The target was the DUF433 domain-containing protein from the PVC group.

Target sequence: MKTKTPTPTPHIWLDETGRAWIDDTNIKVIEVVLDKMRPERWTADQIYEAHDHYLSLAQIYAAFAYYYDHQAEFDEEIERQDRMVEEMRAQSLNSPGRQKLRAMGLIP

Starting binder, a nanobody numbered sequentially along the chain shown: QVQLQESGGGLVQPGGSLRLSCAASGSIYSIPLLGWYRQPPGKQREWVATITRDDELIYADSVKGRFAISRDNAKNTVYLQMNDLKPEDTAVYYCNADKFGDNSWGQGTQVTVSS

Structure prediction before any mutation:
């Protein structure tokens, strides 16, 4: 098990690669941020219910506080994942027609 | 750390079906990307299917129309229904959970399609 170090934010710990985790849970701060910032726009109470009370409200609000202190880094990581999903969608469109057009130089 | 355990592999004839299950040690509700990969004999591991936390289903071209990924959040389980199996589908199948670059993998389950 990798060593985690505390941050100034209660409940928030960093692993050796700098990823932020909520205490000893298997939940990363960015997962809670995704719940809050995605189109669903869940409140802390809704996130609490969605995790079946596995996370406390104190832990959830700590994740929000940590996010706002490091907002640009989290937002960039979320965008990176969105791009990875778009690449998967593009690979699922590798049809014979697209292969023919690519071979003809009409698309990249 | 989410622990993953695959089951449901086996020997099947071409045209047959199998359903793979992936049991997770914790909640899968918030995991951004859940998926299946496979490693054919002597080849590199390749992507098969992904289900996002918003239930978007994305498939590799080679399995589209034949395979179906799904999940049951209440049971913390991901499924891969494999229909119309072909010898080319022979591989060790791996379940994957990708939490923003923090990947968890199962030990794999063997699927063999042969006459």
């Amino acid at each position: 098990m990798k060593t985690k170090t505390p941050t100034p934010t209660p409940h928030i710990w960093l692993d050796e690669t700098g990823r932020a985790w909520i205490d000893d849970t298997n939940i990363k701060v960015i997962e809670v941020v995704l719940d809050k910032m995605r189109p669903e726009r869940w409140t802390a109470d809704q996130i609490y219910e969605a995790h079946d009370h596995y996370l406390s409200l104190a832990q959830i609000y700590a994740a929000f506080a940590y996010y706002y202190d490091h907002q640009a880094e989290f937002d960039e990581e979320i965008e990176r994942q969105d791009r990875m999903v778009e690449e998967m969608r593009a690979q699922s469109l590798n049809s014979p027609g697209r292969q023919k057009l690519r071979a003809m130089g009409l698309i990249p | 750390q989410v622990q993953l355990q695959e089951s449901g592999g086996g020997l099947v004839q071409p045209g047959g079906s199998l359903r793979l299950s992936c049991a997770a040690s914790g909640s899968i509700y918030s995991i951004p990307l859940l998926g299946w990969y496979r490693q054919p004999p002597g080849k590199q591991r390749e992507w098969v299917a992904t289900i996002t936390r918003d239930d978007e289903l994305i498939y590799a071209d080679s399995v589209k129309g034949r395979f179906a990924i799904s999940r049951d959040n209440a049971k913390n389980t991901v499924y891969l229904q494999m229909n119309d199996l072909k010898p080319e589908d022979t591989a060790v199948y791996y379940c994957n959970a990708d939490k923003f670059g923090d990947n968890s993998w199962g030990q794999g389950t063997q699927v063999t399609v042969s006459s």

Every structure described here was modelled and every outcome was a prediction computed from the modelled interface; nothing was measured.

For this binder, the edit Arg53→Glu/Lys99→Ser was predicted to hinder binding, by a plain margin, compared with the starting design, which therefore stayed the working design. Arg53, in CDR2, had lain against the target's Leu34 and Asp35 and formed a salt bridge with Asp35. Lys99, in CDR3, had formed a salt bridge with the target's Glu31, a side-chain hydrogen bond to the backbone of Asn26 and a backbone hydrogen bond to Lys28. The model could not place the variant reliably, so its new contacts are unknown. A likely factor was the reversed charge at 53, which would set a negative group near the negative Asp35.

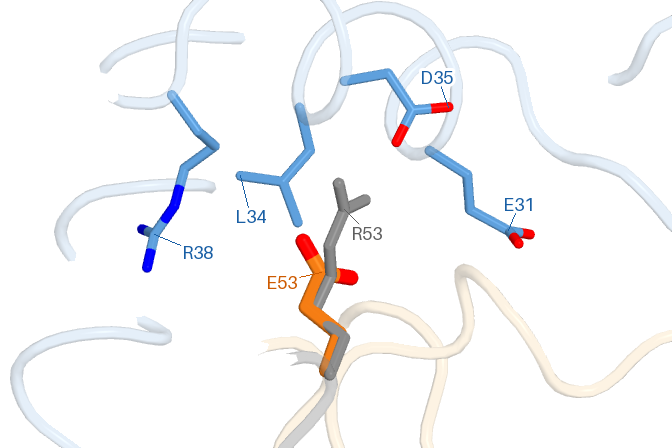
Close-up of Arg53→Glu, with the old side chain in gray, the new one in orange and the target's Glu31, Leu34, Asp35 and Arg38 in blue. In every panel, a dashed line is a polar contact in that particular model; the description keeps to bonds found in a majority of the models.

Bottom line on Glu56→Tyr/Tyr59→Glu: predicted binding was far poorer, and the working design was unchanged. Both residues belong to CDR2. Glu56 had packed against the target's Arg89 and paired with it in a salt bridge, while Tyr59 had made only slight contact with Ser92. No dependable placement emerged for the variant. Tyrosine at 56 carries no negative charge to offer Arg89, which may have contributed; the share due to position 59 could not be separated.

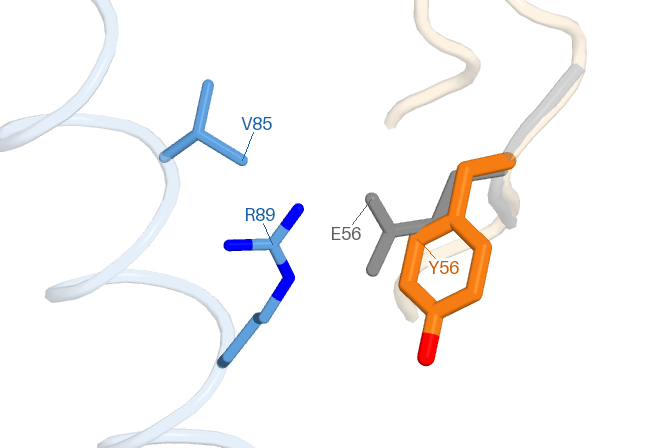
Close-up of Glu56→Tyr, with the target's Val85 and Arg89.

Scored as a prediction, the Ser30→Lys/Arg53→Tyr/Glu56→Trp variant drew a detrimental verdict, plainly worse than the working design, and none of its edits was kept. Ser30, in CDR1, had touched the target's Glu31 and hydrogen-bonded to it. Arg53 had paired with Asp35, and Glu56 with Arg89. The new side chains could not be positioned with confidence. The uncharged replacements at 53 and 56 could form neither of those salt bridges, a plausible cost, though the three edits were never separated.

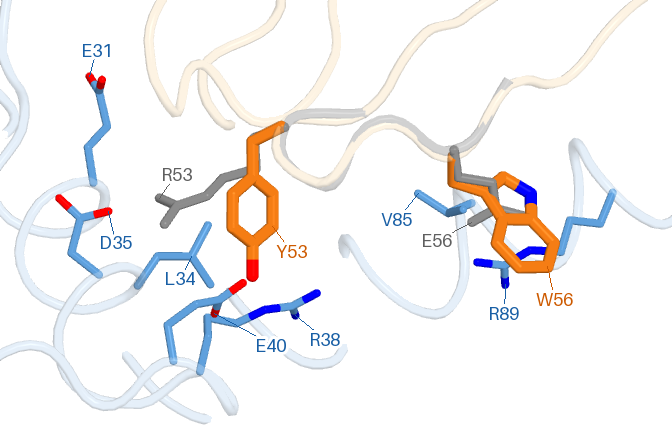
Close-up of Arg53→Tyr and Glu56→Trp, with target residues including Leu34, Asp35, Arg38, Val85 and Arg89.

For this binder, Gly26→Glu/Leu33→Ser was predicted to hinder binding by a large margin, so the working design stood. Both positions lie in CDR1. Gly26 had no lasting contact with the target, whereas Leu33 had packed against Gln81 on a target helix. The variant's pose was too uncertain to read. Serine is smaller and more polar than leucine and would probably have covered less of the helix surface, but the effect of glutamate at 26 remained unknown.

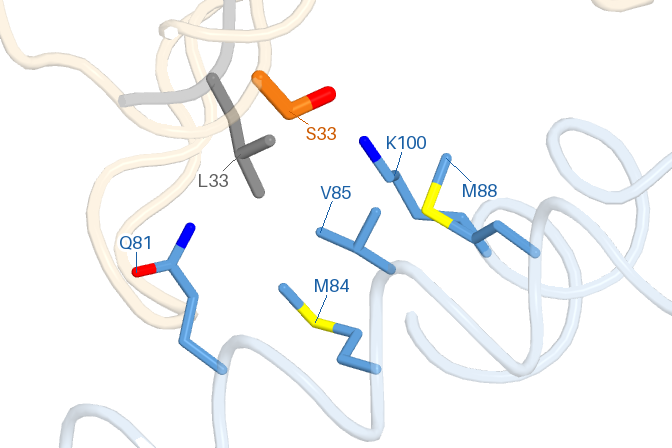
Close-up of Leu33→Ser, with the target's Gln81, Met84, Val85, Met88 and Lys100.

Bottom line on Ser30→Pro/Phe100→Met/Asp102→Tyr: far poorer predicted binding, with nothing carried forward. Ser30 had hydrogen-bonded to the target's Glu31. Phe100, in CDR3, had rested among Ile30, Leu34, Glu77 and Gln81, and Asp102, also in CDR3, had formed a salt bridge with Arg19 while packing on Trp21. The replacements had no trustworthy placement. One possible reason was the loss of negative charge at 102, since tyrosine could not maintain the ionic pair with Arg19.

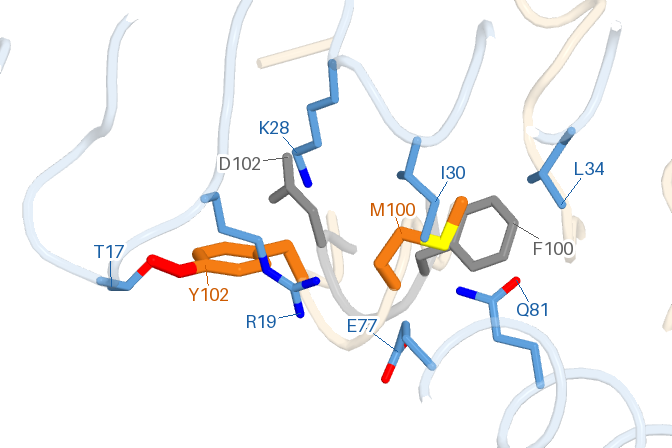
Close-up of Phe100→Met and Asp102→Tyr, with target residues including Arg19, Lys28, Ile30, Leu34, Glu77 and Gln81.

Scored as a prediction, the Glu56→Asp/Asp98→Phe/Phe100→Arg variant drew a strongly detrimental verdict, and the working design was retained. Glu56 had held the target's Arg89 through a salt bridge. Asp98, in CDR3, had only brushed Gln81 and Met84, while Phe100 had contacted Ile30, Leu34, Glu77 and Gln81. The modelled pose was again unreliable. A charged arginine was probably a poor substitute for phenylalanine beside the nonpolar Ile30 and Leu34, although the other two edits may also have mattered.

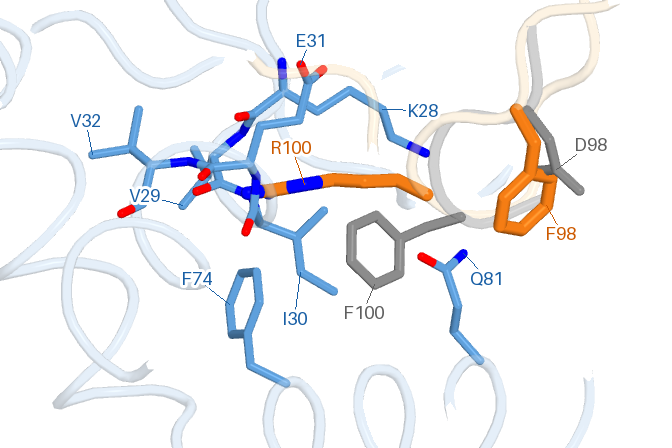
Close-up of Asp98→Phe and Phe100→Arg, with target residues including Lys28, Ile30, Glu31, Phe74 and Gln81.

For this binder, Tyr29→Phe/Arg53→Lys/Phe100→Met was predicted to be binding-neutral, about level with the working design, and was not adopted. In CDR1, Phe29 kept the contacts Tyr29 had made with the target's Trp42, Ala50 and His51. Lys53 kept the salt bridge with Asp35 and hydrogen-bonded to the backbone of Glu31, though it sat close to the like-charged Arg38. Met100 kept all four of phenylalanine's contacts, added Ile78 and formed a backbone hydrogen bond to Lys28. Binder residue Pro32 also gained contact with Leu34. The near-equal result probably reflected how closely each replacement preserved the size or charge of the original.

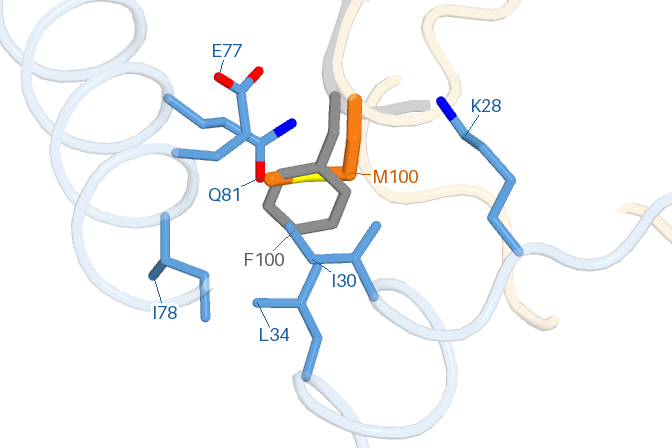
Close-up of Phe100→Met, with the target's Lys28, Ile30, Leu34, Glu77, Ile78 and Gln81.

Bottom line on Ser30→Tyr/Tyr59→Leu: far better predicted binding, and both edits entered the working design. Ser30's hydrogen bond to the target's Glu31 was lost, but Tyr30 packed against Ile27, Glu31, Val32, Ile47, His51 and Leu55. Leu59 formed a backbone hydrogen bond to Ser92, where Tyr59 had made only slight contact. Elsewhere, the binder's Ser27 reached the target's Tyr54, and Pro32 gained Glu31 and Leu34, while Tyr29 gave up Ala50. The larger aromatic side chain at 30 may have covered more nonpolar surface, but the two edits arrived together and neither can be credited alone.

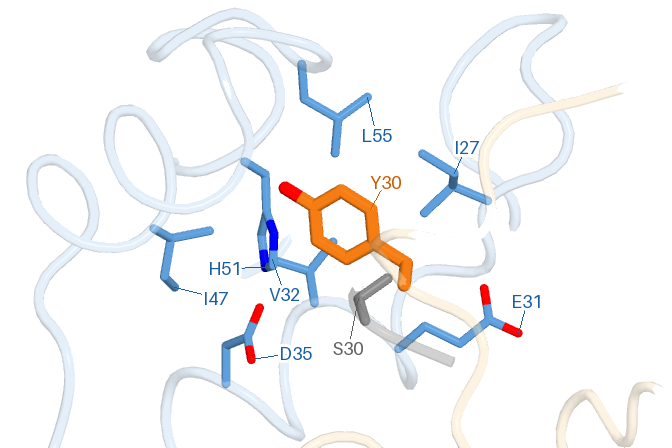
Close-up of Ser30→Tyr, with the target's Ile27, Glu31, Val32, Asp35, Ile47, His51 and Leu55.

Scored as a prediction, the Ser27→Ala/Leu33→Asp variant drew a strongly detrimental verdict against the new working design, which was kept. Ser27, in CDR1, had touched the target's Tyr54. Leu33 now packed on both Gln81 and Val85 of the target. No confident placement was available for either replacement. Aspartate would bring a negative charge to a site beside the nonpolar Val85, a likely source of the loss, though the contribution of alanine at 27 was not isolated.

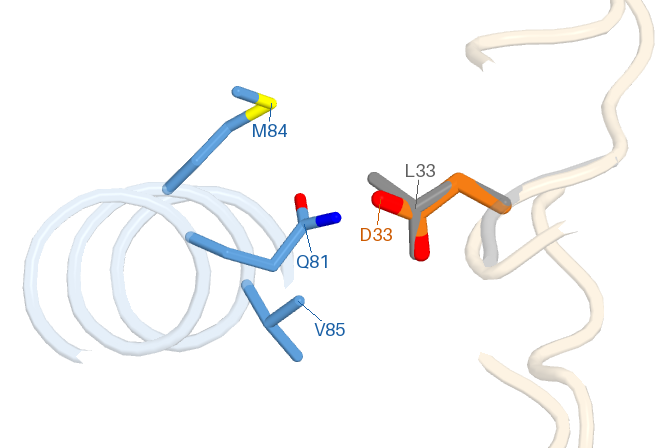
Close-up of Leu33→Asp, with the target's Gln81, Met84 and Val85.

For this binder, Thr52→Val/Asp54→Tyr/Lys99→Ser was predicted to help binding, plainly improving on the working design, and all three edits were carried forward. In CDR2, Thr52 had no steady target contact, but Val52 packed on Val85. Asp54's salt bridge with Arg38 gave way to Tyr54 packing on Trp42 and His51. In CDR3, Ser99 hydrogen-bonded to Lys28 and Glu31, replacing lysine's salt bridge with Glu31 and its hydrogen bonds to Asn26 and Lys28. Some neighboring contacts disappeared: Pro32 with Glu31, Leu33 with Val85, and a backbone hydrogen bond from Arg53 to Arg38. The match between nonpolar Val52 and Val85 may have helped, but the gain belonged to the set.

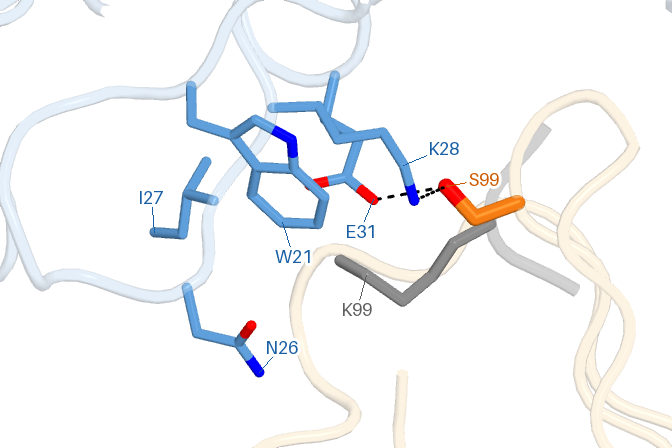
Close-up of Lys99→Ser, with the target's Trp21, Asn26, Ile27, Lys28 and Glu31.

Bottom line on Val52→Ser/Ser99→Lys: predicted binding was far poorer, and the working design kept Val52 and Ser99. Ser52 had no steady contact in place of valine's packing on the target's Val85. Lys99 recovered the salt bridge with Glu31, the hydrogen bond to the backbone of Asn26 and the backbone hydrogen bond to Lys28. The binder's Gln1 gained a backbone hydrogen bond to Asn26, Pro32 regained Glu31 and Leu33 regained Val85, while Trp47 lost Gln91. Losing the nonpolar side chain at 52 may have hurt, but the contacts do not account for so large a drop.

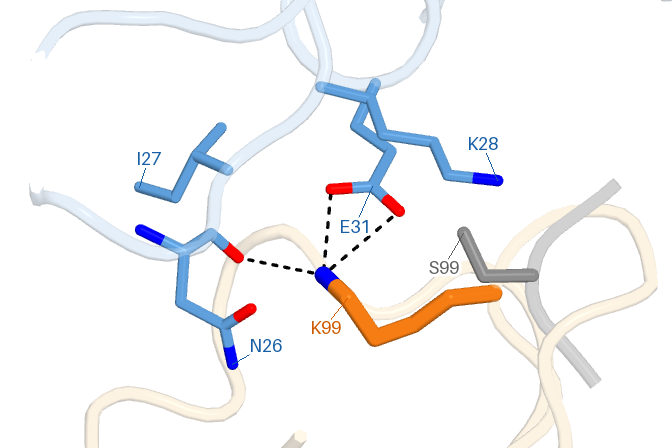
Close-up of Ser99→Lys, with the target's Asn26, Ile27, Lys28 and Glu31.

Scored as a prediction, the Tyr29→Phe/Ile58→Glu variant drew a detrimental verdict, plainly below the working design, and neither edit was retained. Phe29 preserved the contact with the target's His51. At 58, in CDR2, isoleucine had packed on Arg89; glutamate kept that contact and added a salt bridge. Framework residue Trp47 lost its contact with Gln91. On these contacts alone the variant might have been expected to hold its ground, so the decline was not clearly explained.

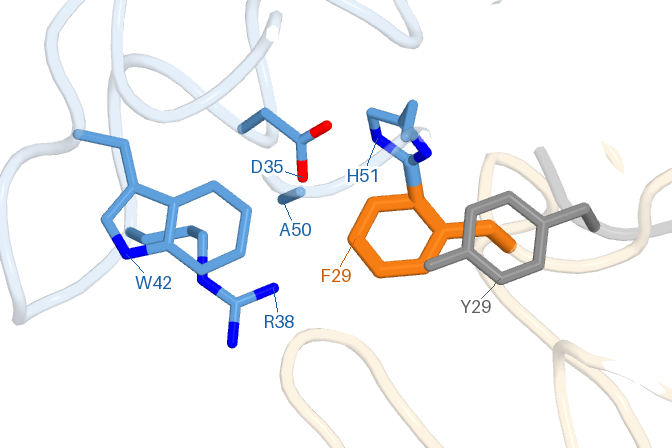
Close-up of Tyr29→Phe, with the target's Asp35, Arg38, Trp42, Ala50 and His51.

For this binder, Tyr29→Gly/Arg53→Phe/Asp98→Thr was predicted to be binding-neutral, close to the working design, which remained in place. Gly29 had only marginal contact with the target's His51, where tyrosine had packed. Phe53 still covered Leu34 but lost arginine's salt bridge with Asp35. Thr98, like Asp98, made only slight contact with Met84. Meanwhile Leu33 gained Val85, and Phe100 formed a backbone hydrogen bond to Gln81. Those gains may have offset the losses.

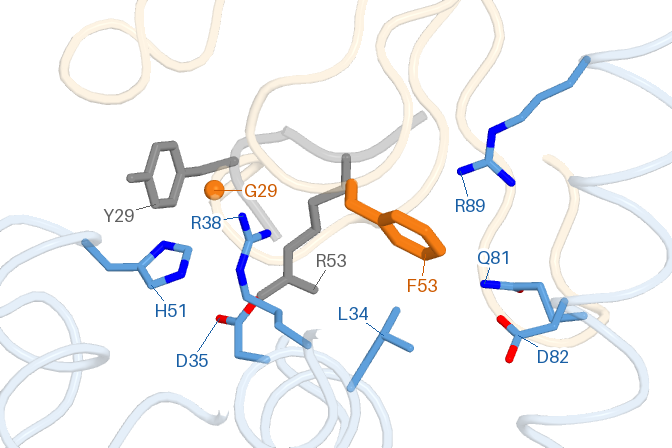
Close-up of Tyr29→Gly and Arg53→Phe, with target residues including Leu34, Asp35, Arg38, His51 and Gln81.

Bottom line on Ile58→Asp/Ser99→Tyr/Asp102→Gln: poorer predicted binding by a plain margin, with no edit adopted. Asp58 exchanged isoleucine's packing on the target's Arg89 for a salt bridge. Tyr99 made only passing contact with Lys28 and Glu31, to which Ser99 had hydrogen-bonded. Asp102, which in the working design packed on and formed a salt bridge with Lys28, became a glutamine with no steady contact. The binder also shifted: Tyr30 gained Asp35 and a hydrogen bond to His51, but Trp47 lost Met88 and Gln91, and Thr50 lost Met88. Removing the charge at 102 probably weakened the hold on Lys28.

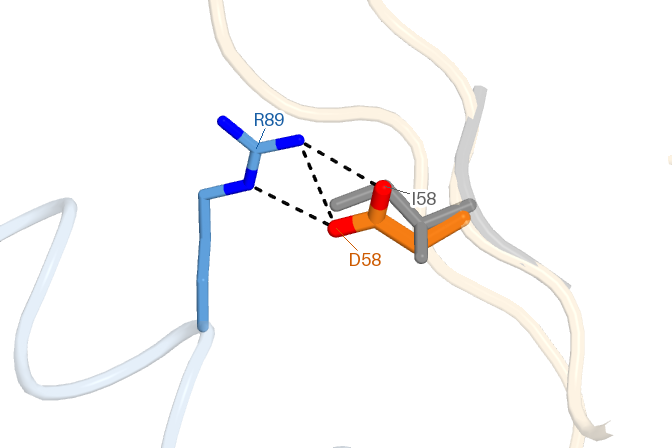
Close-up of Ile58→Asp, with the old binder laid onto the new pose and the target's Arg89 shown.

Scored as a prediction, the Tyr29→His/Glu56→Gln/Ser99→Tyr variant drew a strongly detrimental verdict, leaving the working design as it was. Tyr29 had packed on the target's His51, Glu56 had formed a salt bridge with Arg89, and Ser99 had hydrogen-bonded to Lys28 and Glu31. The variant's own contacts could not be read reliably. Glutamine is close to glutamate in size but uncharged, so loss of the ionic pair with Arg89 was a reasonable suspect, not an isolated cause.

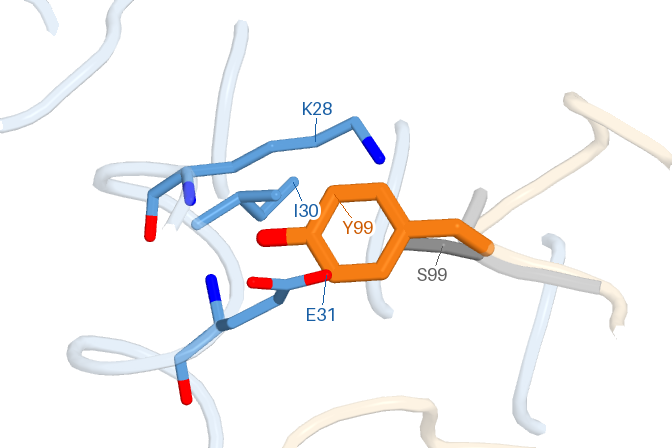
Close-up of Ser99→Tyr, with the target's Lys28, Ile30 and Glu31.

For this binder, Ser99→Lys/Asp102→Glu was predicted to hinder binding by a large margin, and the working design kept both original residues. Ser99 had hydrogen-bonded to the target's Lys28 and Glu31, and Asp102 had held Lys28 through a salt bridge. The replacements had no dependable pose. Glutamate retains aspartate's negative charge but is longer, so charge loss at 102 cannot explain the result; its cause stayed open.

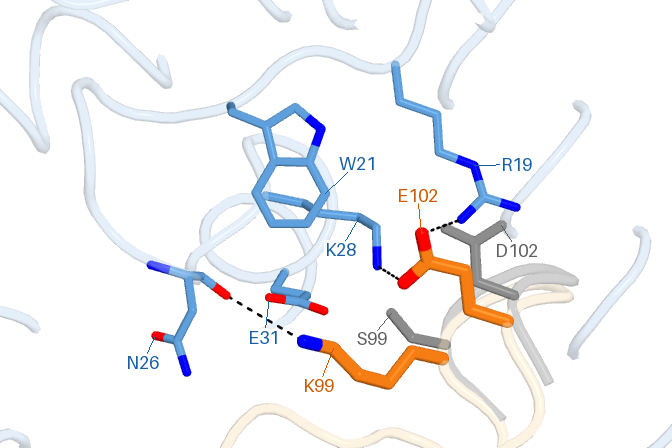
Close-up of Ser99→Lys and Asp102→Glu, with the target's Arg19, Trp21, Asn26, Lys28 and Glu31.

Bottom line on Tyr30→Val/Leu59→Phe: plainly better predicted binding, and both edits joined the working design. Tyr30 had packed on the target's Ile27, Glu31, His51 and Leu55, whereas Val30 touched only Glu31. Leu59's backbone hydrogen bond to Ser92 was replaced by one from Phe59 to Gln91. The binder settled into a shifted pose in which its Tyr54 gained the target's Leu34, while Lys64 lost a hydrogen bond to Ser92. The contact changes were mixed and did not clearly explain the gain.

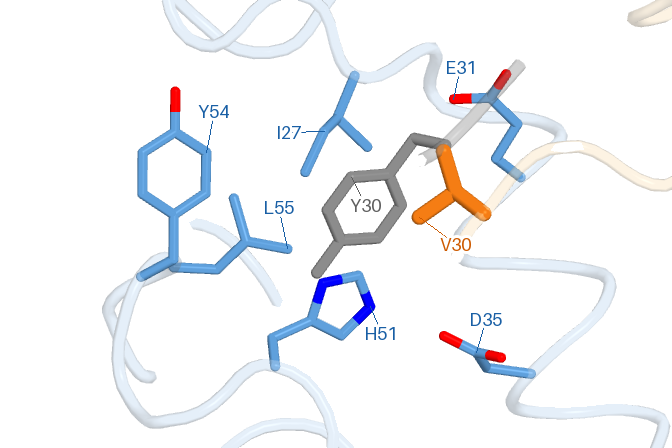
Close-up of Tyr30→Val, with the target's Ile27, Glu31, Asp35, His51, Tyr54 and Leu55.

Scored as a prediction, the Ile58→Trp/Asn96→Glu variant drew a strongly detrimental verdict, and the working design was retained. Trp58 kept isoleucine's packing on the target's Met88 and Arg89 and added Val85. In CDR3, neither Asn96 nor Glu96 had a steady target contact. Leu33 lost Gln81, however, and the binder's Tyr54 lost Leu34. The bulk of tryptophan may have disturbed the surrounding fit despite its added contact, though the role of Glu96 was unresolved.

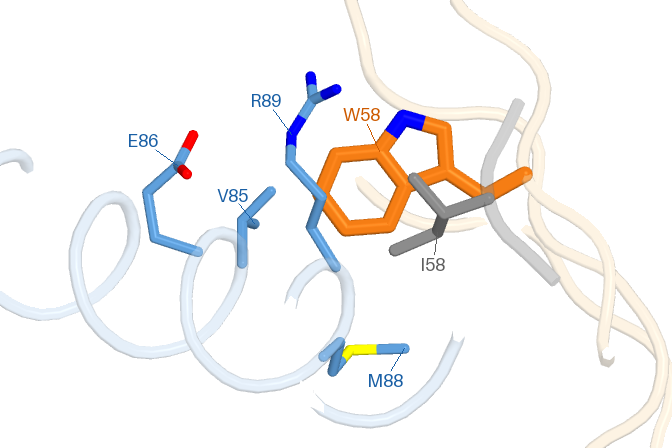
Close-up of Ile58→Trp, with the target's Val85, Glu86, Met88 and Arg89.

For this binder, Tyr54→Phe/Phe100→Pro was predicted to hinder binding by a large margin, so neither edit was kept. Phe54 retained tyrosine's packing on the target's Leu34, Arg38 and Pro39 but lost its hydrogen bond to the backbone of Leu34. Phe100 had packed on Ile30, Leu34, Glu77, Ile78 and Gln81 and made a backbone hydrogen bond to Arg19; Pro100 instead touched Glu77, Arg80, Gln81 and Met84. The pose shifted, with Val30 gaining Leu34 and Leu33 trading Gln81 for Met84 and Val85, while Pro32 and Arg53 both lost Leu34. The smaller, non-aromatic proline probably filled the nonpolar site around Ile30 and Leu34 less well.

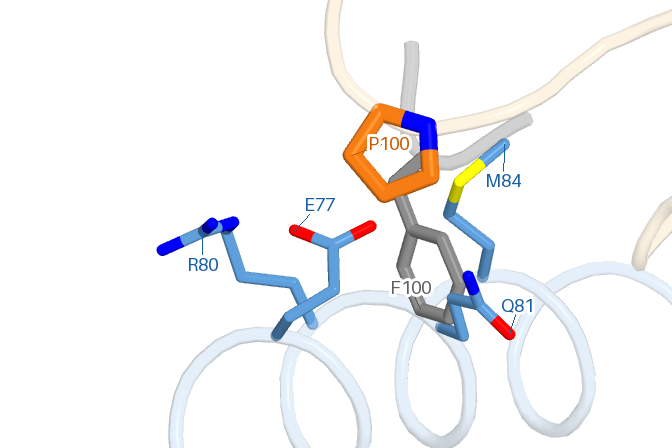
Close-up of Phe100→Pro, with the old binder laid onto the new pose and the target's Glu77, Arg80, Gln81 and Met84 shown.

The best design overall was the working design carrying Ser30→Val, Thr52→Val, Asp54→Tyr, Tyr59→Phe and Lys99→Ser, predicted to bind far better than the starting nanobody, with a confidently modelled interface.

Final binder sequence: QVQLQESGGGLVQPGGSLRLSCAASGSIYVIPLLGWYRQPPGKQREWVATIVRYDELIFADSVKGRFAISRDNAKNTVYLQMNDLKPEDTAVYYCNADSFGDNSWGQGTQVTVSS

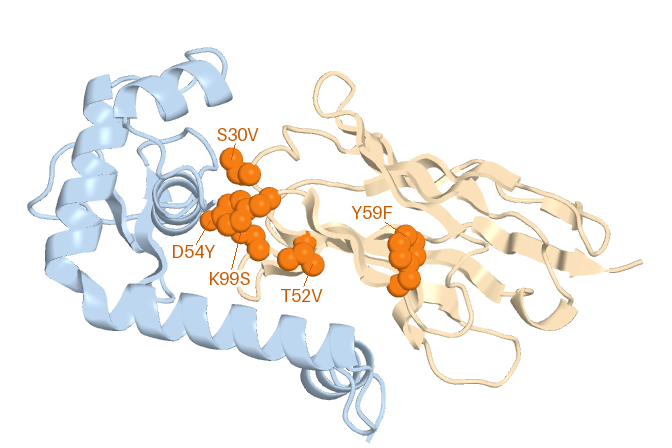
The whole final complex, with the target in pale blue, the binder in pale orange and the side chains that differ from the start as orange spheres.

The predictions favor a binder that covers the target's nonpolar helix surface and meets its charged residues with matching partners. Position 100 appears to need a sizeable nonpolar side chain near Ile30, Leu34 and Ile78: phenylalanine served well and methionine was tolerated in one set, while arginine and proline appeared in much weaker ones. Leucine at 33 and valine at 52 suit the surface around Gln81 and Val85; serine at either position, or aspartate at 33, accompanied large losses.

Glutamate at 56 is favored opposite Arg89, since every set replacing it fared worse, even the one with aspartate. Aspartate at 102 likewise looks worth keeping near Lys28. Isoleucine at 58 is the safer choice: acids there gained a salt bridge with Arg89 yet fared worse, and tryptophan gained packing yet fared far worse. Tyrosine at 54 combines packing with a hydrogen bond to Leu34's backbone, while serine at 99 can hydrogen-bond to Lys28 and Glu31. Returning lysine to 99 accompanied large losses, though always with another edit.

Position 53 is more forgiving. Arginine, lysine and phenylalanine all appeared in competitive designs, but glutamate near Asp35 is best avoided. Position 29 also tolerated phenylalanine and glycine in neutral sets. Valine at 30 and phenylalanine at 59 are favored as a pair, their separate contributions unknown. Because most edits were tried together, these preferences are guides for further design, not proven rules, and a new contact alone is no assurance of better predicted binding.